The target was the ribonuclease P protein component from Rheinheimera.

Target sequence: MFQNPFRVSSPLFTILVKANQLPHPRLGLTIAKKRVKLAVHRNRIKRCVRDNFRLHQHELPGVDLVLMVKGDISNTANDELHRQLEKLWRKIARQYTAQQSA

Starting minibinder sequence: ESFLDRLSDEEMAEFARVIIRGMRRLGERDGGNPRIIFINIDPDDERASVDLDVDSGARRFSERARRNVSPADLPRVVEEAFDRLLDQ

Predicted structure:
């Protein structure tokens, strides 16, 4: 309760963040099927997010994350997905630290 | 513009709370912490179909529930999908 959830956003994603009591983060991912209609595209996005999260998870504090895809990103290149995610991980770490100091 | 973009801060918080609770419940039951849960939502008509696809690292399983779901019902539908996964 006193670790207030917060939100970070980019053009492609919104992430809801809540502190956990673990030494590592956890990730939930939502994809709107109407926005990303083909399973092959949804599976590509899932893999990209999974791989990026695994690579960078040690840079994150102990937080539970809910990542939400904001629109039709079926044709968004993997490099752009990675860039957006990496900016969001950094925003999360900064805001988490700021919240701890408040 | 998507259904998720139209949610209030309170609706987002409730949705996130249910997902986070589900992740914790799966971690407690499976002896590990799930790393990624995939939830597929189709919200454009104020309806959603929910698929849960859990990758726990130790095992992978999938639960599919497709429903026409209003924004107000979405947390309940997601929680019910988690209940079905945990009932396995």
């Amino acid at each position: 309760m006193f670790q207030n959830p917060f939100r970070v956003s980019s053009p492609l994603f919104t992430i809801l963040v809540k502190a956990n009591q673990l030494p590592h983060p956890r990730l939930g991912l939502t994809i709107a099927k109407k926005r990303v209609k083909l399973a092959v595209h949804r599976n590509r996005i899932k893999r990209c997010v999974r791989d990026n999260f695994r690579l960078h998870q040690h840079e994150l504090p102990g937080v539970d994350l809910v990542l939400m895809v904001k629109g039709d990103i079926s044709n968004t290149a993997n490099d752009e997905l990675h860039r957006q995610l990496e900016k969001l991980w950094r925003k999360i770490a900064r805001q988490y630290t700021a919240q701890q100091s408040a | 513009e998507s259904f998720l973009d139209r949610l209030s801060d309170e609706e987002m918080a409730e949705f996130a709370r249910v997902i986070i609770r589900g992740m914790r419940r799966l971690g407690e039951r499976d002896g590990g912490n799930p790393r990624i849960i995939f939830i597929n939502i189709d919200p454009d008509d104020e309806r959603a179909s929910v698929d849960l696809d859990v990758d726990s690292g130790a095992r992978r399983f999938s639960e599919r529930a497709r429903r026409n779901v209003s924004p107000a019902d979405l947390p309940r539908v997601v929680e019910e999908a988690f209940d079905r996964l945990l009932d396995q």

All structures and outcomes here were predicted by computer, and none was measured in an assay.

Predicted binding after P43L was better than that of the starting design. At the end of the binder's first strand, proline had rested against target A32, whereas leucine only grazed target K34, and binder N40 lost its contact with target K33. The contacts did not explain the gain, though removing a proline may have relaxed the strand. This design became the current lead.

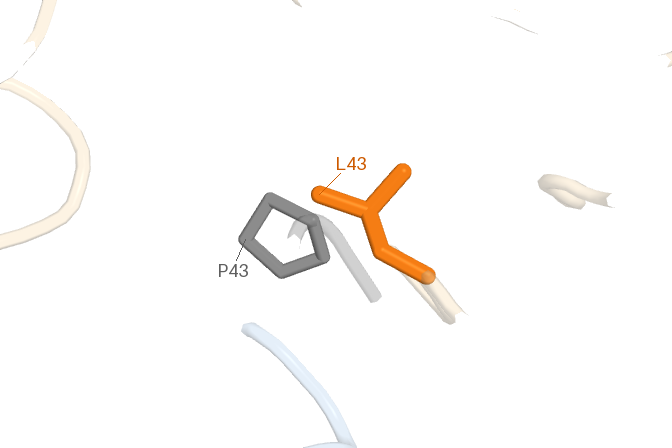
P43L, with the old binder laid onto the new pose and no target residue near enough to draw; close-ups show old side chains in gray, new ones in orange and target residues in blue. In every panel, a dashed line is a polar contact in that particular model; the text goes by what most predictions agree on, which may be fewer bonds.

Swapping in S49Q, D53Y and G57D left a weaker predicted binder than the current lead. On the second strand, tyrosine removed the salt bridge from binder D53 to target K46, and the one from binder D51 to target K33 also disappeared. Binder positions 49 and 57 had little or no target contact either way. Lost charge pairing was a plausible cause, but no mutation was tested alone, and none was kept.

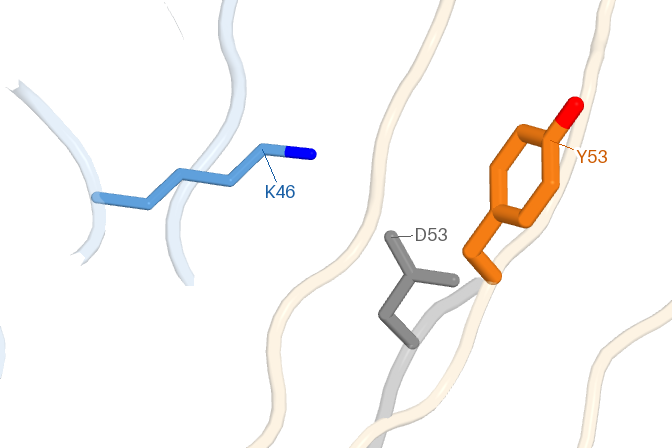
D53Y beside target K46.

Once P34D was introduced, the modelled binding became weaker, so the lead stood. Both side chains only brushed target R26 from the loop before the first strand. Elsewhere, binder I39 lost its backbone hydrogen bond to target I31, and binder M23 lost contact with target R26. The rigid proline may have helped align the strand that followed it.

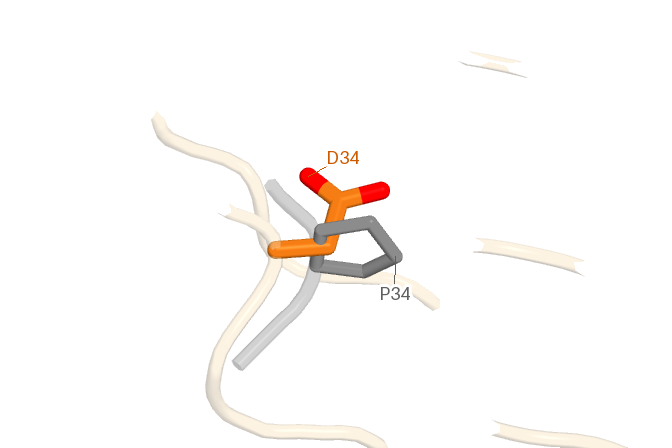
P34D, with no target residue near enough to draw.

The M23D variant was expected to bind far more weakly than the current lead and was dropped. Methionine, on the first helix, had lain against target R26, L27 and D64. With aspartate, the binder could no longer be placed reliably on the target. A short, charged side chain probably could not replace that packing and may have been repelled by target D64.

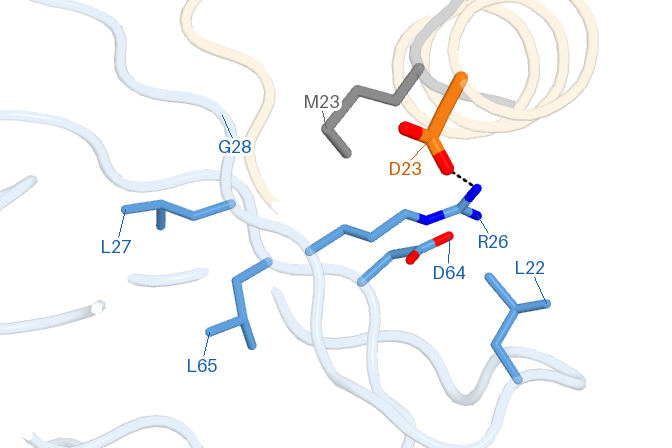
M23D among target R26, L27, G28 and D64.

Computed binding after F38Q was worse than that of the current lead, which was retained. Glutamine, in the middle of the first strand, still touched target L29 and K46, as phenylalanine had. Since the partners were unchanged, the likely cost was a polar amide against a leucine and the hydrocarbon stem of a lysine.

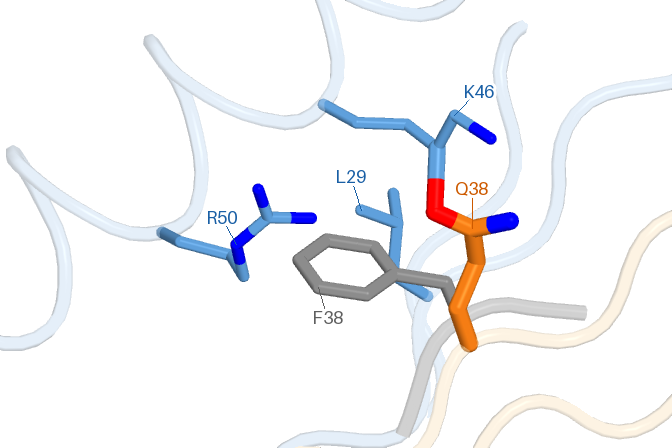
F38Q with target L29, K46 and R50.

Making R24E and D55Q together left the binder weaker in the prediction, and neither was kept. Binder R24, on the first helix, had formed a salt bridge with target D64 and a hydrogen bond to the backbone of target A19. Glutamate lost these and put like charges side by side. On the second strand, neutral glutamine gave up the salt bridges from binder D55 to target R50 and R54. Either change could have accounted for the decline.

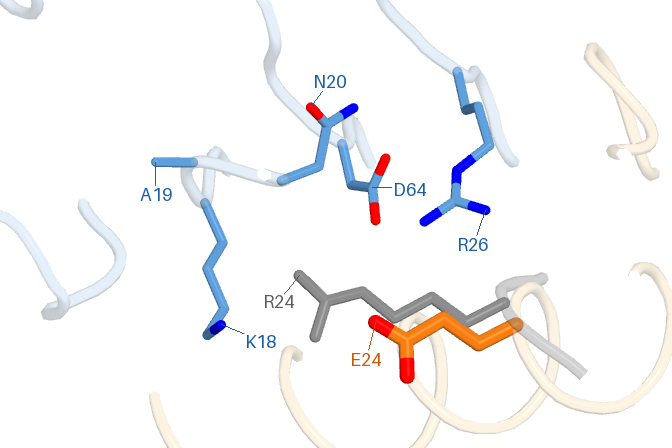
R24E near target A19, R26 and D64.

With L4A and M23Q, the binder became a weaker predicted partner, and the lead was unchanged. Near the N-terminus, alanine lost the leucine's contacts with target T14 and M68. Glutamine at binder position 23 still touched target R26 and hydrogen-bonded to the backbone of target L27, but no longer packed against L27 or D64. Alongside M23D, this suggested a preference for a nonpolar side chain there, although L4A may have contributed.

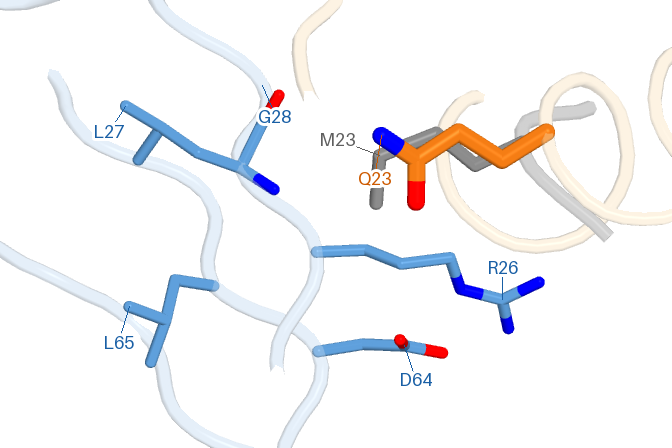
M23Q with target R26, L27 and D64.

The V69N variant was expected to bind more tightly than the current lead, and replaced it. This binder loop position had no lasting target contact as either valine or asparagine. Binder I39 newly touched target G28, but the contacts offered no clear explanation, and any effect was presumably indirect.

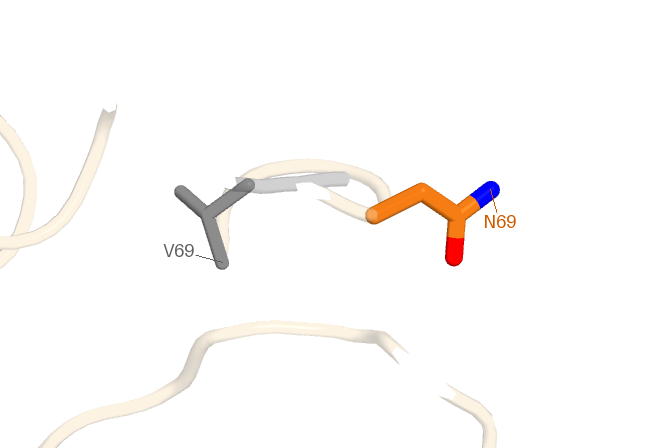
V69N, with the old binder laid onto the new pose and no target residue near enough to draw.

Predicted binding after D9E and R35E was on par with that of the current lead, so neither was carried forward. On the first helix, the longer acid at binder position 9 preserved the salt bridge to target R7. Binder E35 kept its backbone pairing with target L27 and added a salt bridge to target R54, while binder M23 lost contact with target L27. The extra charge pair brought no evident net benefit.

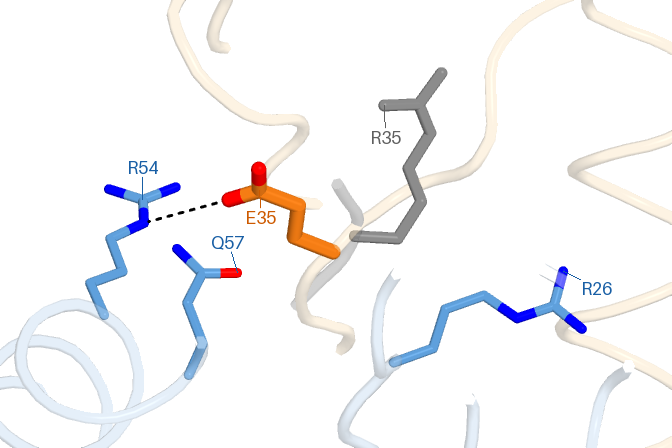
R35E with target R26, R54 and Q57.

Swapping in I19R and F38V left a far weaker predicted binder, and the pair was discarded. Binder I19, on the first helix, had sat against target V66, and binder F38 against target L29, K46 and R50. The variant had no dependable modelled position on the target. Forcing a long, charged arginine into a hydrophobic contact was a plausible cause, but this design could not separate that from the smaller side chain at position 38.

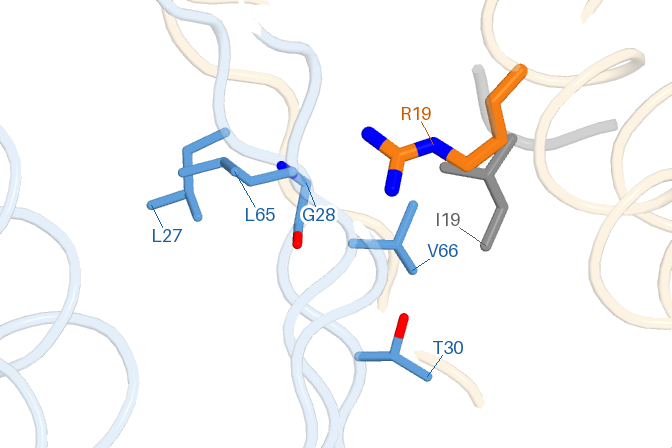
I19R near target L27, G28, T30 and V66.

Once E1H and D53E were introduced, the modelled binding became tighter, making this the current lead. Binder D53 had no longer been holding a steady target contact, and glutamate restored the salt bridge to target K46, probably through its longer reach. Binder M23 also gained contact with target G28. The N-terminal residue made no lasting contact in either form, so D53E was the likelier contributor, though it was not tested alone.

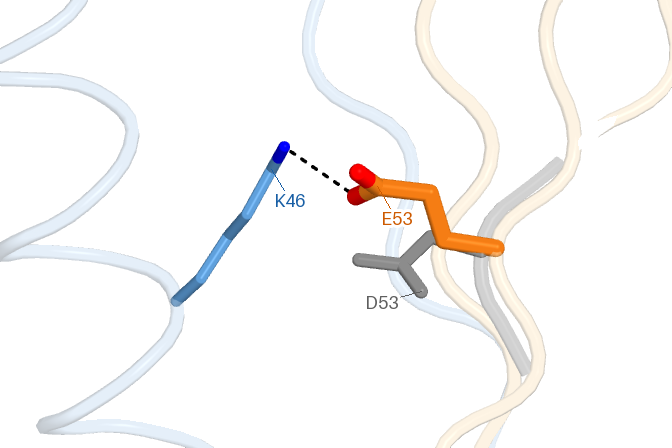
D53E beside target K46.

A variant with A16I, N40E and D55E was expected to bind about as tightly as the current lead, and was not adopted. On the first helix, isoleucine added target M68 to the alanine's contacts with target L16 and V66. On the first strand, binder E40 replaced a hydrogen bond to target K46 with salt bridges to target R42 and K46. However, binder E55 paired with target R50 but no longer R54, and binder D9 lost target R7. Gains and losses may have cancelled.

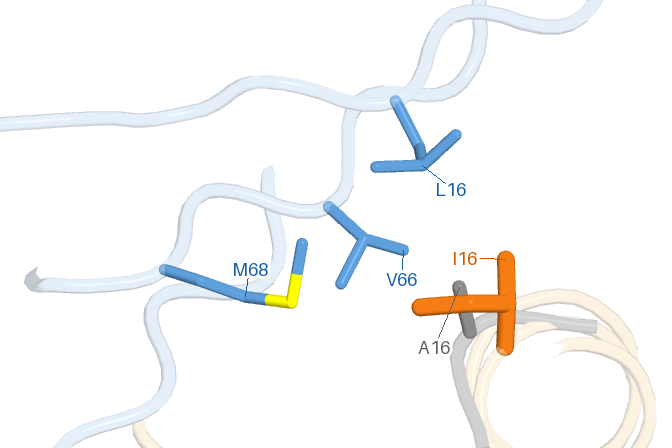
A16I with target L16, V66 and M68.

Computed binding after L4I, D5N and I36W was far worse than that of the current lead, and all were dropped. The N-terminal positions had little or no target contact before or after. On the first strand, binder I36 had nestled against target R50, F53 and R54; tryptophan touched target L27 and R50 instead. Binder M23 and I39 also lost contact with target G28. The bulky, rigid ring may have pushed the surfaces apart, although its effect was not isolated.

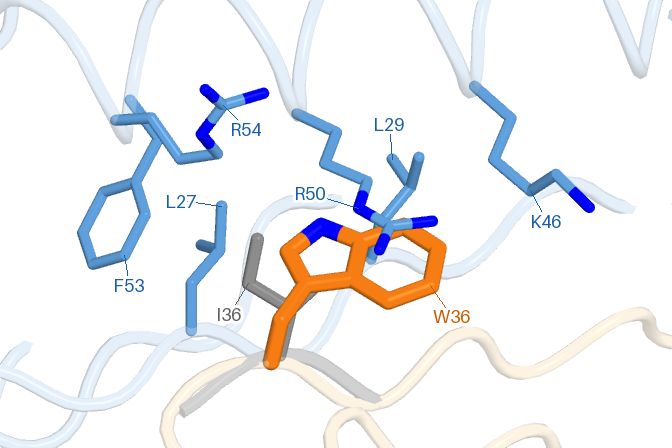
I36W among target L27, R50, F53 and R54.

Swapping in F38V, N40E and E80D left an about equally good predicted binder, so the lead stayed. Valine kept the phenylalanine's contacts with target L29 and K46, binder E40 again paired with target R42 and K46, and position 80 on the second helix made no steady contact. Valine was therefore tolerated in this setting, which pointed to I19R as the likelier cause of the earlier large drop.

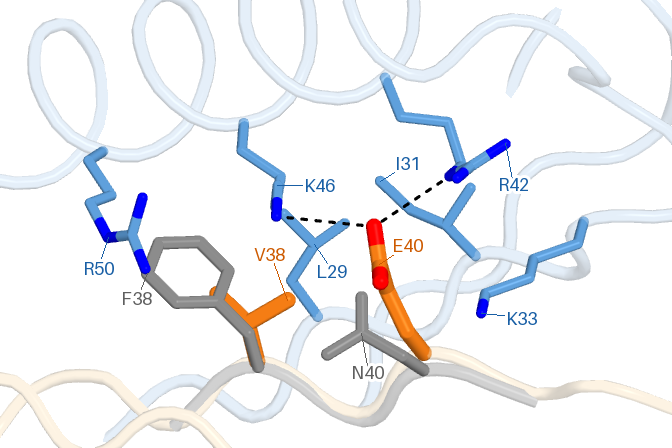
F38V and N40E with target L29, R42 and K46.

With I36M, I37A and N40E, the binder became tighter in the prediction, and this design took over as the current lead. Methionine kept the isoleucine's contacts with target R50, F53 and R54 and added target L27, perhaps because a flexible chain could fit where tryptophan had not. Binder A37 preserved the backbone hydrogen bonds to target L27 and L29, and binder E40 bridged to target R42 and K46. N40E had appeared in designs with no net gain, so the credit belonged to the combination.

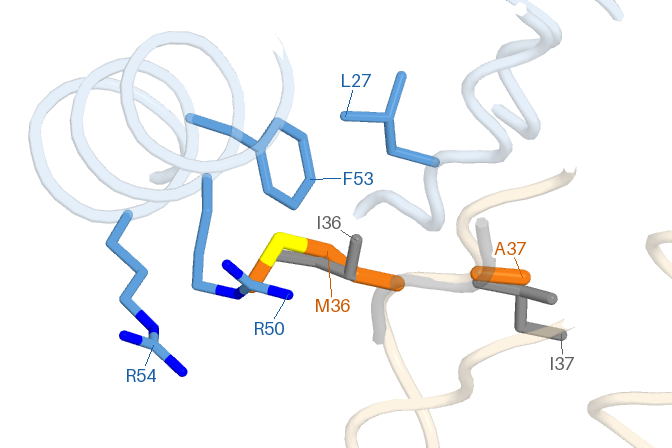
I36M and I37A with target L27, R50, F53 and R54.

The variant carrying R21E, F38V and D87R was expected to bind more tightly still, and became the current lead. Valine held on to target L29 and K46 but gave up R50, while binder M36 shifted from target F53 to V49 and binder R60 came against target R50. Binder positions 21 and 87, on the helices, had no steady target contact. The smaller residue may have let its neighbours settle, but the contacts did not single out a cause.

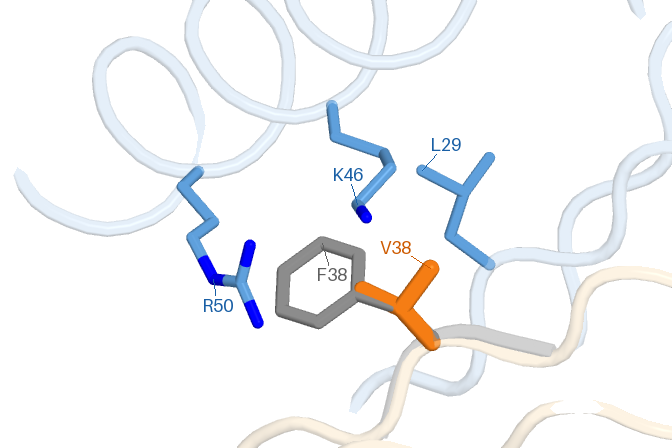
F38V with target L29, K46 and R50.

Predicted binding after E40R was worse than that of the current lead, so glutamate stayed. Arginine replaced the salt bridges to target R42 and K46 with like-charge neighbours, and a new hydrogen bond to target N43 evidently did not compensate. Binder S2 and D5 also lost their contacts with target R35. As a lone mutation, this was good evidence that the site preferred an acid to a base.

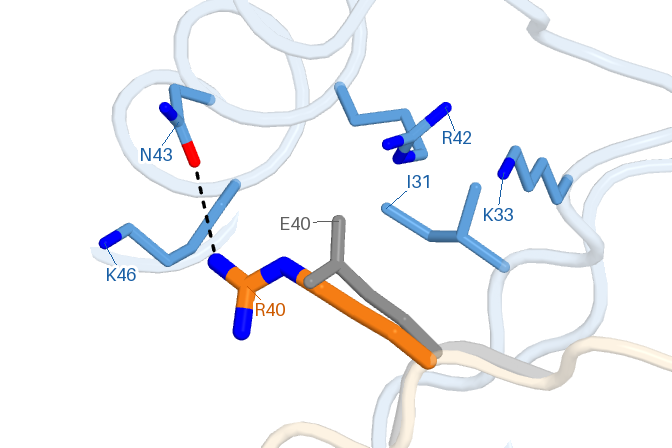
E40R with target R42, N43 and K46.

Swapping in G27D left the predicted binding about the same, and it was not kept. Neither glycine nor aspartate at this position on the binder's first helix made lasting contact with the target, so the added charge apparently found no partner.

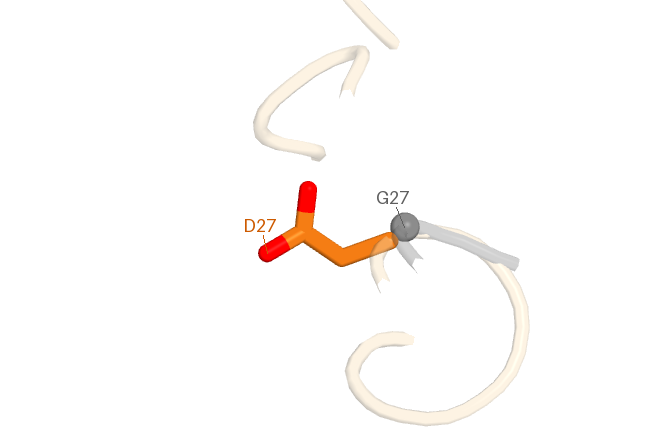
G27D, with no target residue near enough to draw.

The best design overall was the one completed by R21E, F38V and D87R, which also carried E1H, I36M, I37A, N40E, P43L, D53E and V69N. Its interface was modelled with confidence, and its predicted binding was far better than that of the starting design.

Final sequence: HSFLDRLSDEEMAEFARVIIEGMRRLGERDGGNPRMAVIEIDLDDERASVDLEVDSGARRFSERARRNNSPADLPRVVEEAFDRLLRQ

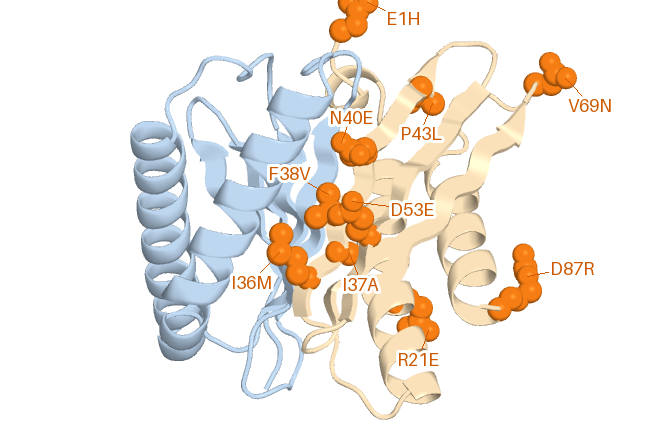
The final complex, with the target in pale blue, the binder in pale orange and side chains that differ from the start as orange spheres.

The predictions favored a binder strand paired backbone to backbone with the target, with binder positions 35, 37, 39 and 41 running along target L27, L29, I31 and K33. Between them, hydrophobic side chains of moderate size suited the surface: flexible methionine at 36 against target L27, L29, V49 and R50, and valine or phenylalanine at 38 against target L29 and K46. The first helix added nonpolar packing from binder M12, F15, A16 and I20 against target L16, T30, V66 and M68.

Around this core, the predictions favored acids facing the target's basic residues: binder E40 for R42 and K46, E53 for K46 and R50, D55 for R50 and R54, D51 for K33, and D9 for R7. They also favored keeping binder P34 and M23, even though neither held a steady contact in the final model.

The clearest things to avoid were aspartate at binder position 23 or 34, glutamine at 38 and arginine at 40. Arginine at 19, tryptophan at 36, glutamate at 24 and loss of the acid at 53 or 55 also accompanied weaker predicted binding, though only in combination with other mutations.